Editing a helical minibinder against a Streptomyces STAS domain protein

A threonine at the end of a helix, just before a loop glycine, sits in the middle of this site on a STAS domain-containing protein from Streptomyces. Around it lie leucines, an isoleucine and a few small polar residues. The binder is a 63-residue helical miniprotein. All structures and outcomes here are computed predictions, with no measured affinity behind them.

Target sequence: MSERTERSHRPDRETESTPDVDIVGRAAVVRPVGEIDIDTAPSLSRALAHALTFVATSRADRVVADCTRVTFCDSSGLNALLAARLRAVEAGTTIHLTNPAPQLQRLLQITGAATLFPRQDPT

Starting binder: SPLSAEELIELIREYAEKNDSPEAKEIKKNVSDLEKAYDGGDEREKKRIANIFQAMLNVIKSL

Structure prediction before any mutation:
């Protein structure tokens, strides 16, 4: 008696995800991990710029920075987010944040940036 | 030659005075609180707060 292993199936949506940008519905999602500082902020900037190309080509309507796995973010990381937001606004969209850790939330509040980044609940 | 904390605070206040938004009002309050913490902080704390001043300047200029 033999059994066939059932193959996993792909998601129903046919989207062009890349290593640094995940397409989820109409969102281009960037998922940084760990600390965002002067050494790692350039990688965040590149991923956000890449996410915005999906908006520019109508493959997405918005950009999301999913901060679930971000443990620390200094002003270098915030500046990367602000620069990306400026470009997003020029393209008729914005940068959404999800799950900012308490340290990042305090940085956003102290700097006056909290209202510049709409929030989405994790789902 | 990066800007000193004193120069950053002065610029933040200049930009915030030209802006009536709730964000600018909160920045004005927070920069005053952070200035007190800066003056009383050790070298590590002063560097951390100076980086926050730089981010605040970037925010207020983008409002």
């Amino acid at each position: 008696m033999s059994e066939r292993t059932e193959r996993s199936h792909r998601p129903d949506r046919e989207t062009e995800s890349t290593p640094d940008v995940d397409i989820v519905g109409r969102a281009a999602v960037v998922r940084p991990v760990g600390e965002i500082d002067i050494d790692t902020a350039p990688s965040l900037s590149r991923a956000l710029a890449h996410a915005l190309t999906f908006v520019a080509t109508s493959r997405a309507d918005r950009v999301v920075a999913d901060c679930t796995r971000v443990t620390f973010c200094d002003s270098s990381g915030l500046n990367a987010l602000l620069a990306a937001r400026l470009r997003a606004v020029e393209a008729g969209t914005t940068i959404h944040l999800t799950n900012p850790a308490p340290q990042l939330q305090r940085l956003l509040q102290i700097t006056g940036a909290a209202t510049l980044f709409p929030r989405q609940d994790p789902t | 030659s990066p800007l000193s904390a004193e120069e950053l605070i002065e610029l933040i206040r200049e930009y915030a005075e030209k802006n009536d938004s709730p964000e600018a009002k909160e920045i004005k309050k927070n920069v005053s609180d952070l200035e007190k913490a800066y003056d009383g902080g050790d070298e590590r704390e002063k560097k951390r707060i100076a980086n926050i001043f730089q981010a605040m300047l970037n925010v207020i200029k983008s409002l």

That threonine is the target's T111. From binder helix 2, I27 rests on target T111 and G112, N30 and L34 meet target I110, and E23 reaches target T115. Binder helix 3 adds M56 and V59 around T111, plus hydrogen bonds to target S75 and N79. Every edit is to the binder, and each design is made from the best one so far, called the parent.

The first design is N58->S, on helix 3, where the asparagine hydrogen bonds to target N79. The edit is predicted to be tolerated, and the parent stays. Serine loses the bond and only grazes target L82, which suggests that this bond contributes little.

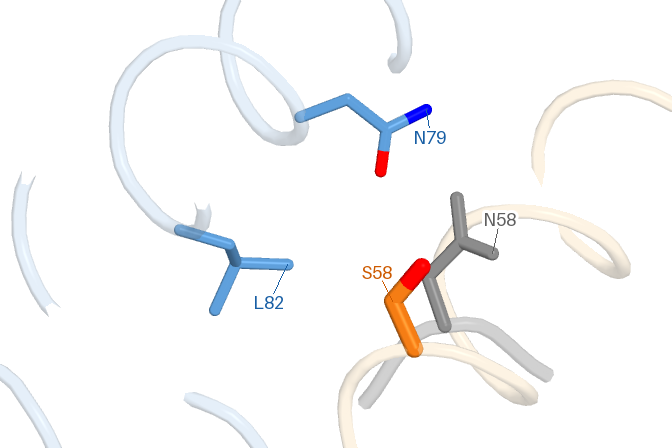
N58->S near target N79 and L82, with the old side chain gray, the new one orange and target residues blue. The close-ups each come from a single predicted structure, whose polar contacts are dashed; the discussion ignores those that don't recur across predictions.

E26->S shortens a helix 2 glutamate that brushes target Q109. The design ranks level with the parent and is not kept. Serine makes no lasting target contact, so the glutamate's light touch appears dispensable.

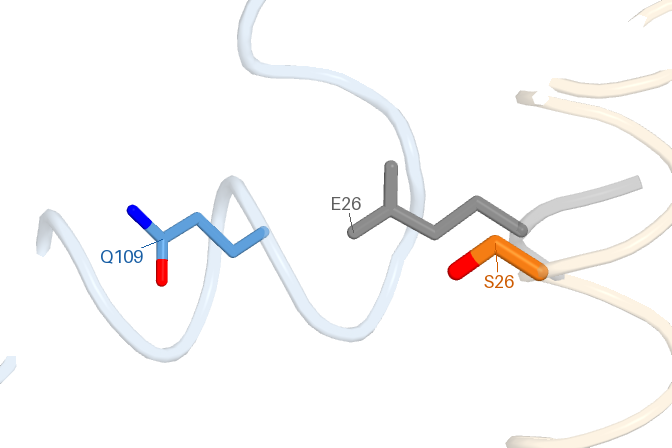
E26->S beside target Q109.

E26->F/L63->V changes the same glutamate along with the binder's terminal leucine, which just reaches target L116. This pair ranks worse. Phenylalanine only skims Q109, while valine settles against L116. The contacts do not explain the decline, and neither edit can be blamed alone.

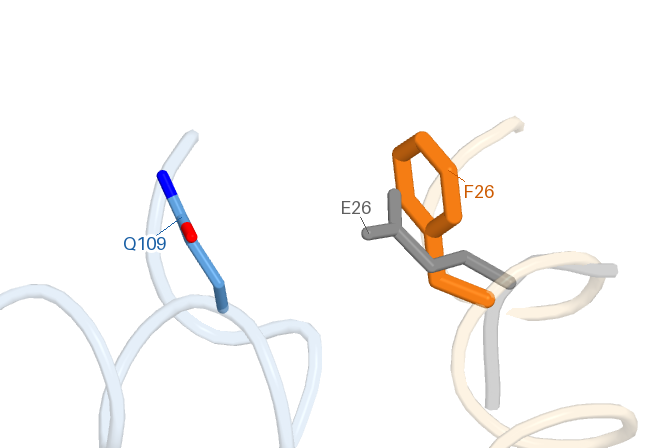
E26->F beside target Q109.

E23->D removes one methylene from the helix 2 glutamate that hydrogen bonds to target T115. It is expected to reduce affinity. Aspartate hardly reaches T115, and binder I27 loses its packing on target G112. Since the charge is unchanged, reach is probably what matters.

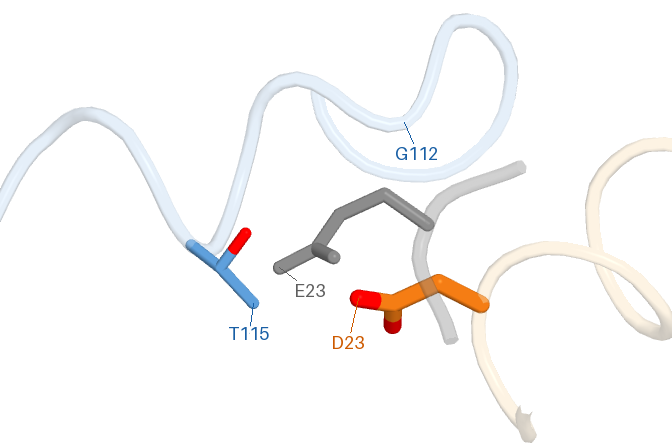
E23->D with target G112 and T115.

On helix 3, M56->L replaces a methionine lying against target T111. The prediction is severely damaging, and the binder no longer has a reliable placement. Leucine is similarly hydrophobic, but its branched side chain may not fit where flexible, unbranched methionine does.

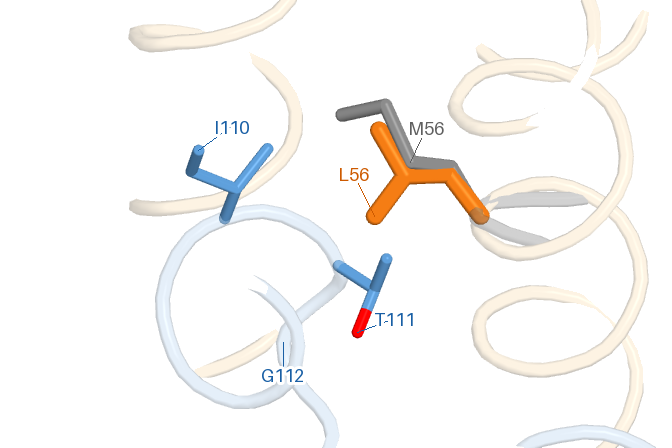
M56->L, laid onto the parent's pose, with target I110, T111 and G112.

V59->Q alters the helix 3 valine nestled among target L82, T111, G112 and A113. This design is far inferior by the score. No convincing bound arrangement emerges, plausibly because a longer, polar amide is hard to bury in a close, mostly nonpolar spot.

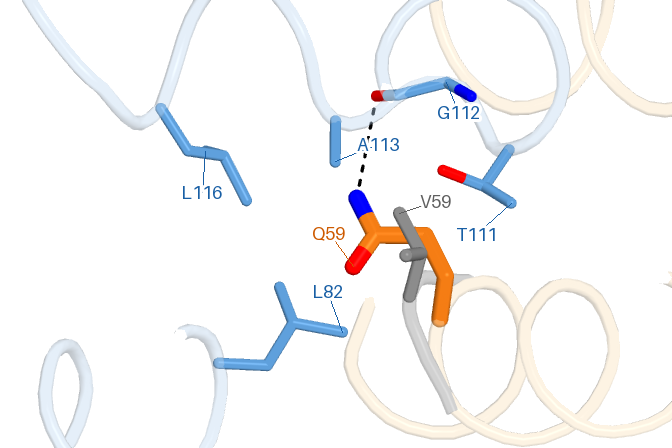
V59->Q among target L82, T111, G112, A113 and L116.

A55->V enlarges a helix 3 alanine in faint contact with target S75, L78, N79 and T111. The edit is predicted to boost binding, and this design becomes the parent. Valine packs against S75, L78 and T111, its extra methyl groups apparently filling space that alanine leaves open. Binder I52 also gains packing on target L107, while binder V59 gives up its packing on T111.

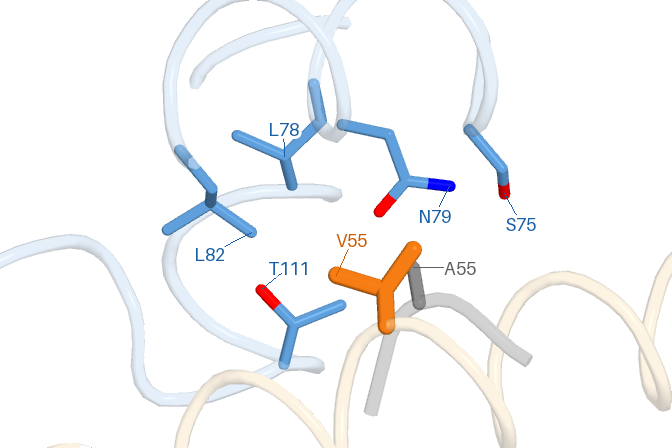
A55->V with target S75, L78, N79, L82 and T111.

M56->A/V59->L shrinks the methionine on target T111 and lengthens the valine that now sits on target L82, G112, A113 and L116. Predicted binding diminishes sharply. Alanine scarcely meets T111, and leucine retains only A113 and L116. Both positions lose packing, so either edit or both could be responsible.

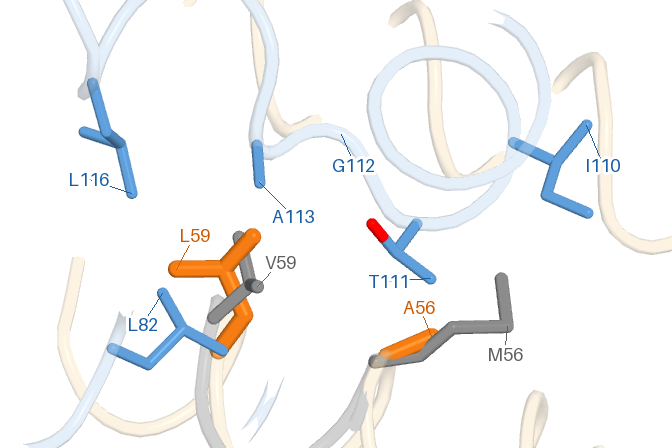
M56->A/V59->L with target L82, I110, T111, G112, A113 and L116.

V55->L/V59->Y puts larger residues at both valines, one on target S75, L78 and T111, the other on the patch around target A113. The design ranks far worse, with no dependable model of the complex. Crowding is a likely cause, though the two edits cannot be separated.

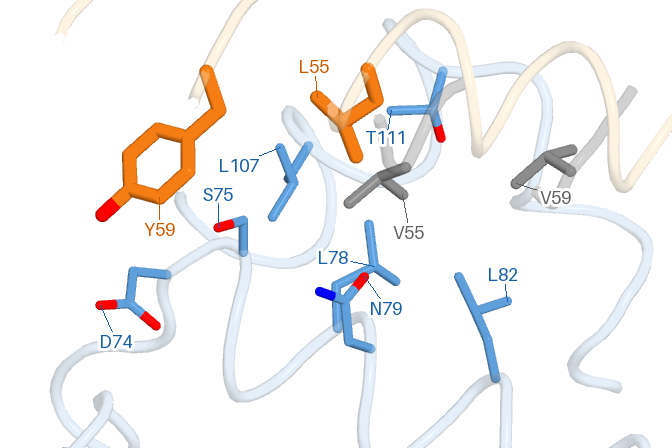
V55->L/V59->Y with target D74, S75, L78, N79, L82, L107 and T111.

I27->P/I52->P replaces the helix 2 isoleucine on target T111 and G112 and the helix 3 isoleucine on target L107. Affinity is expected to be greatly reduced, and the binder's position becomes uncertain. Proline lacks the backbone NH that a helix uses for hydrogen bonding, so the result may reflect a disturbed fold as much as lost contacts.

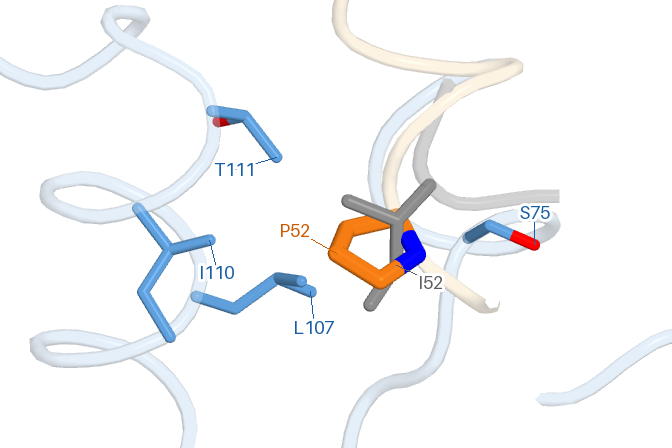
I52->P with target S75, L107, I110 and T111.

L34->F/V55->I changes the helix 2 leucine on target I110 and the valine on target S75, L78 and T111. The pair is predicted to be very damaging. Phenylalanine still lies on I110, and isoleucine extends its contacts to target N79 and L82, but binder I52 comes off target L107. Added bulk at either position may wedge the surfaces apart. Touching more residues need not mean fitting better.

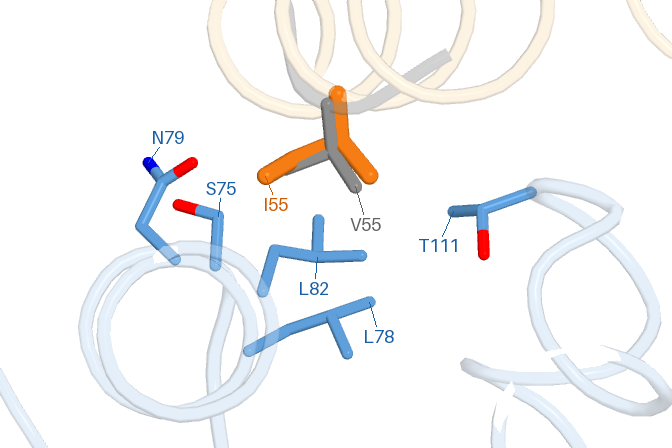
V55->I with target S75, L78, N79, L82 and T111.

A50->K/N51->G edits neighbors on helix 3. In the parent, A50 has no stable target contact and N51 only grazes target S75. This design is superior by the score and becomes the parent, carrying both edits alongside V55. The contacts do not explain the gain, since lysine stays off the target and glycine still just brushes S75. Neither edit can take the credit alone.

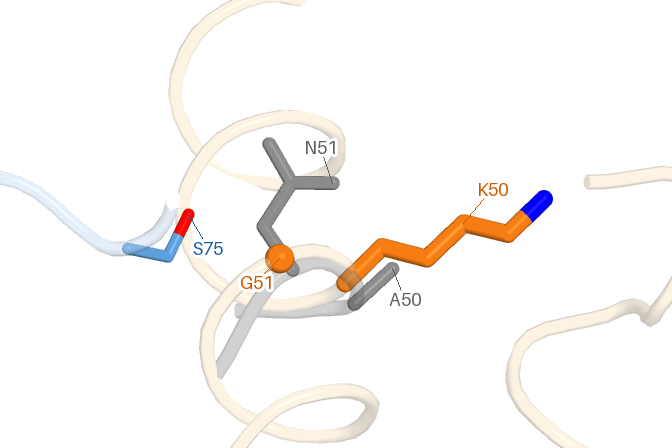
A50->K/N51->G near target S75.

E26->Q neutralizes the helix 2 glutamate, which has no persistent target contact in this parent. Expected affinity is essentially unchanged, and the edit is left behind. Glutamine also stays clear of the target, so the charge here seems unimportant.

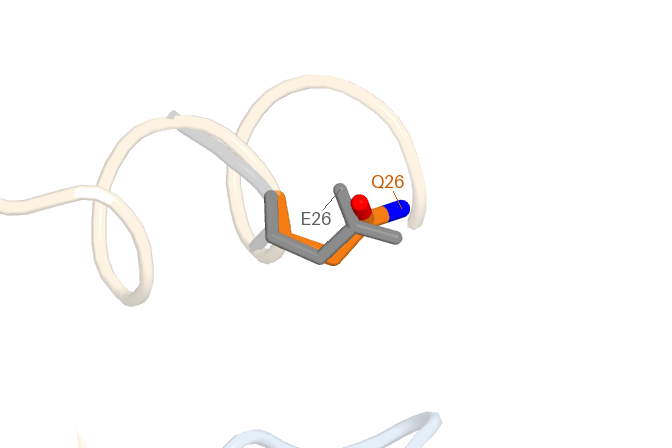
E26->Q, with no target residue near enough to draw.

E23->N/N30->M changes two helix 2 residues. E23 now rests against target T115, while N30 both lies on target I110 and hydrogen bonds to its backbone. The result ranks far worse. N23 forms a hydrogen bond to T115 and M30 still contacts I110, but the backbone bond is gone. Binder I27 also slips off target G112, and binder L34 off I110. Losing that bond may loosen the helix, though shortening residue 23 could contribute, as E23->D costs the same I27 contact.

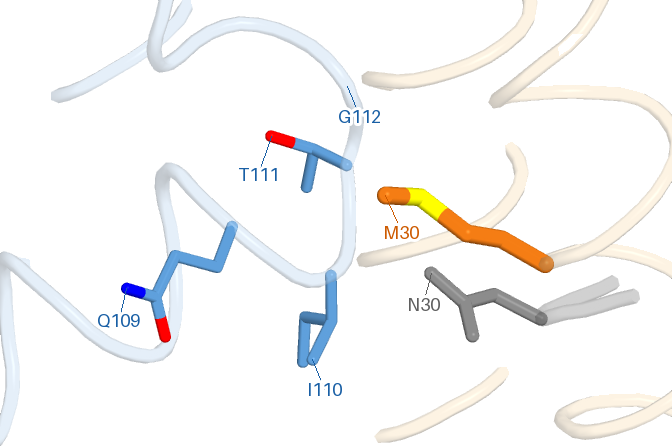
N30->M with target Q109, I110, T111 and G112.

I52->V/N58->Q trims the isoleucine on target L107 and lengthens the asparagine bonded to target N79. Together they are predicted to be tolerated, and the parent stands. Valine only skims target S75, L107, I110 and T111, and glutamine lightly touches target N79 and L82. Neither original contact looks essential.

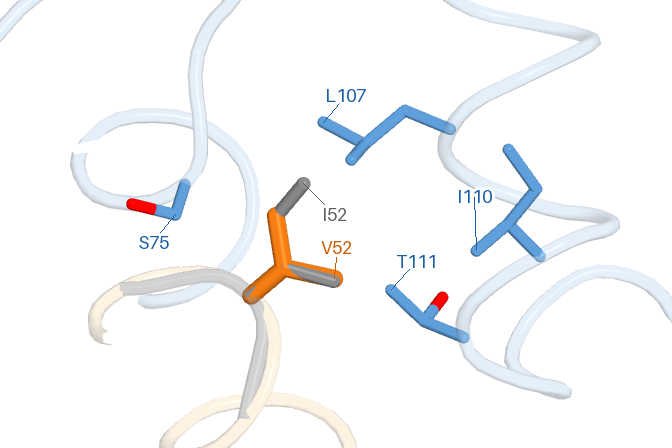
I52->V with target S75, L107, I110 and T111.

K18->A removes a helix 1 lysine that makes no sustained contact with the target. The ranking hardly moves, so the edit is not adopted. Alanine makes no contact either, as befits a position away from the interface.

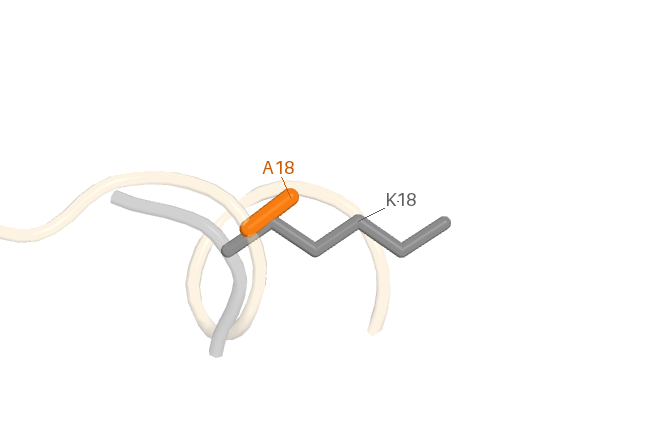
K18->A, with no target residue close enough to show.

The best design overall is A50->K/N51->G/A55->V, which ranks far better than the start and has a confidently predicted interface.

Final binder: SPLSAEELIELIREYAEKNDSPEAKEIKKNVSDLEKAYDGGDEREKKRIKGIFQVMLNVIKSL

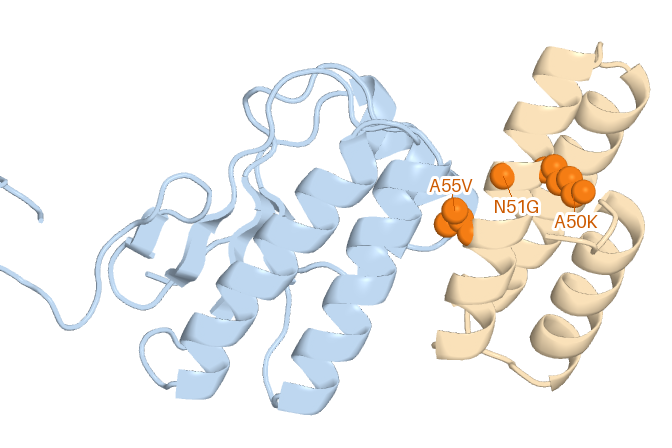
The whole final complex, with the target pale blue, the binder pale orange and the side chains changed by A50->K/N51->G/A55->V as orange spheres.

For this target, the predictions favor closely sized nonpolar side chains around T111. On binder helix 3, that means valine at 55 against target S75, L78 and T111, methionine at 56 against T111, and valine at 59 against target L82, G112, A113 and L116. On helix 2, they favor keeping I27 over target T111 and G112, L34 on target I110, an asparagine at 30 that can bond to the I110 backbone, and a glutamate at 23 long enough to reach target T115. The evidence for 27, 30 and 34 comes only from paired edits, and K50 and G51 are likewise favored only as a pair.

Binder positions 18, 26, 52 and 58 accept at least modest changes. The predictions argue against shortening 23, placing leucine at 56 or burying glutamine at 59. Judging from paired edits, they also disfavor prolines in the contacting helices and anything bulkier than valine at 55 or 59.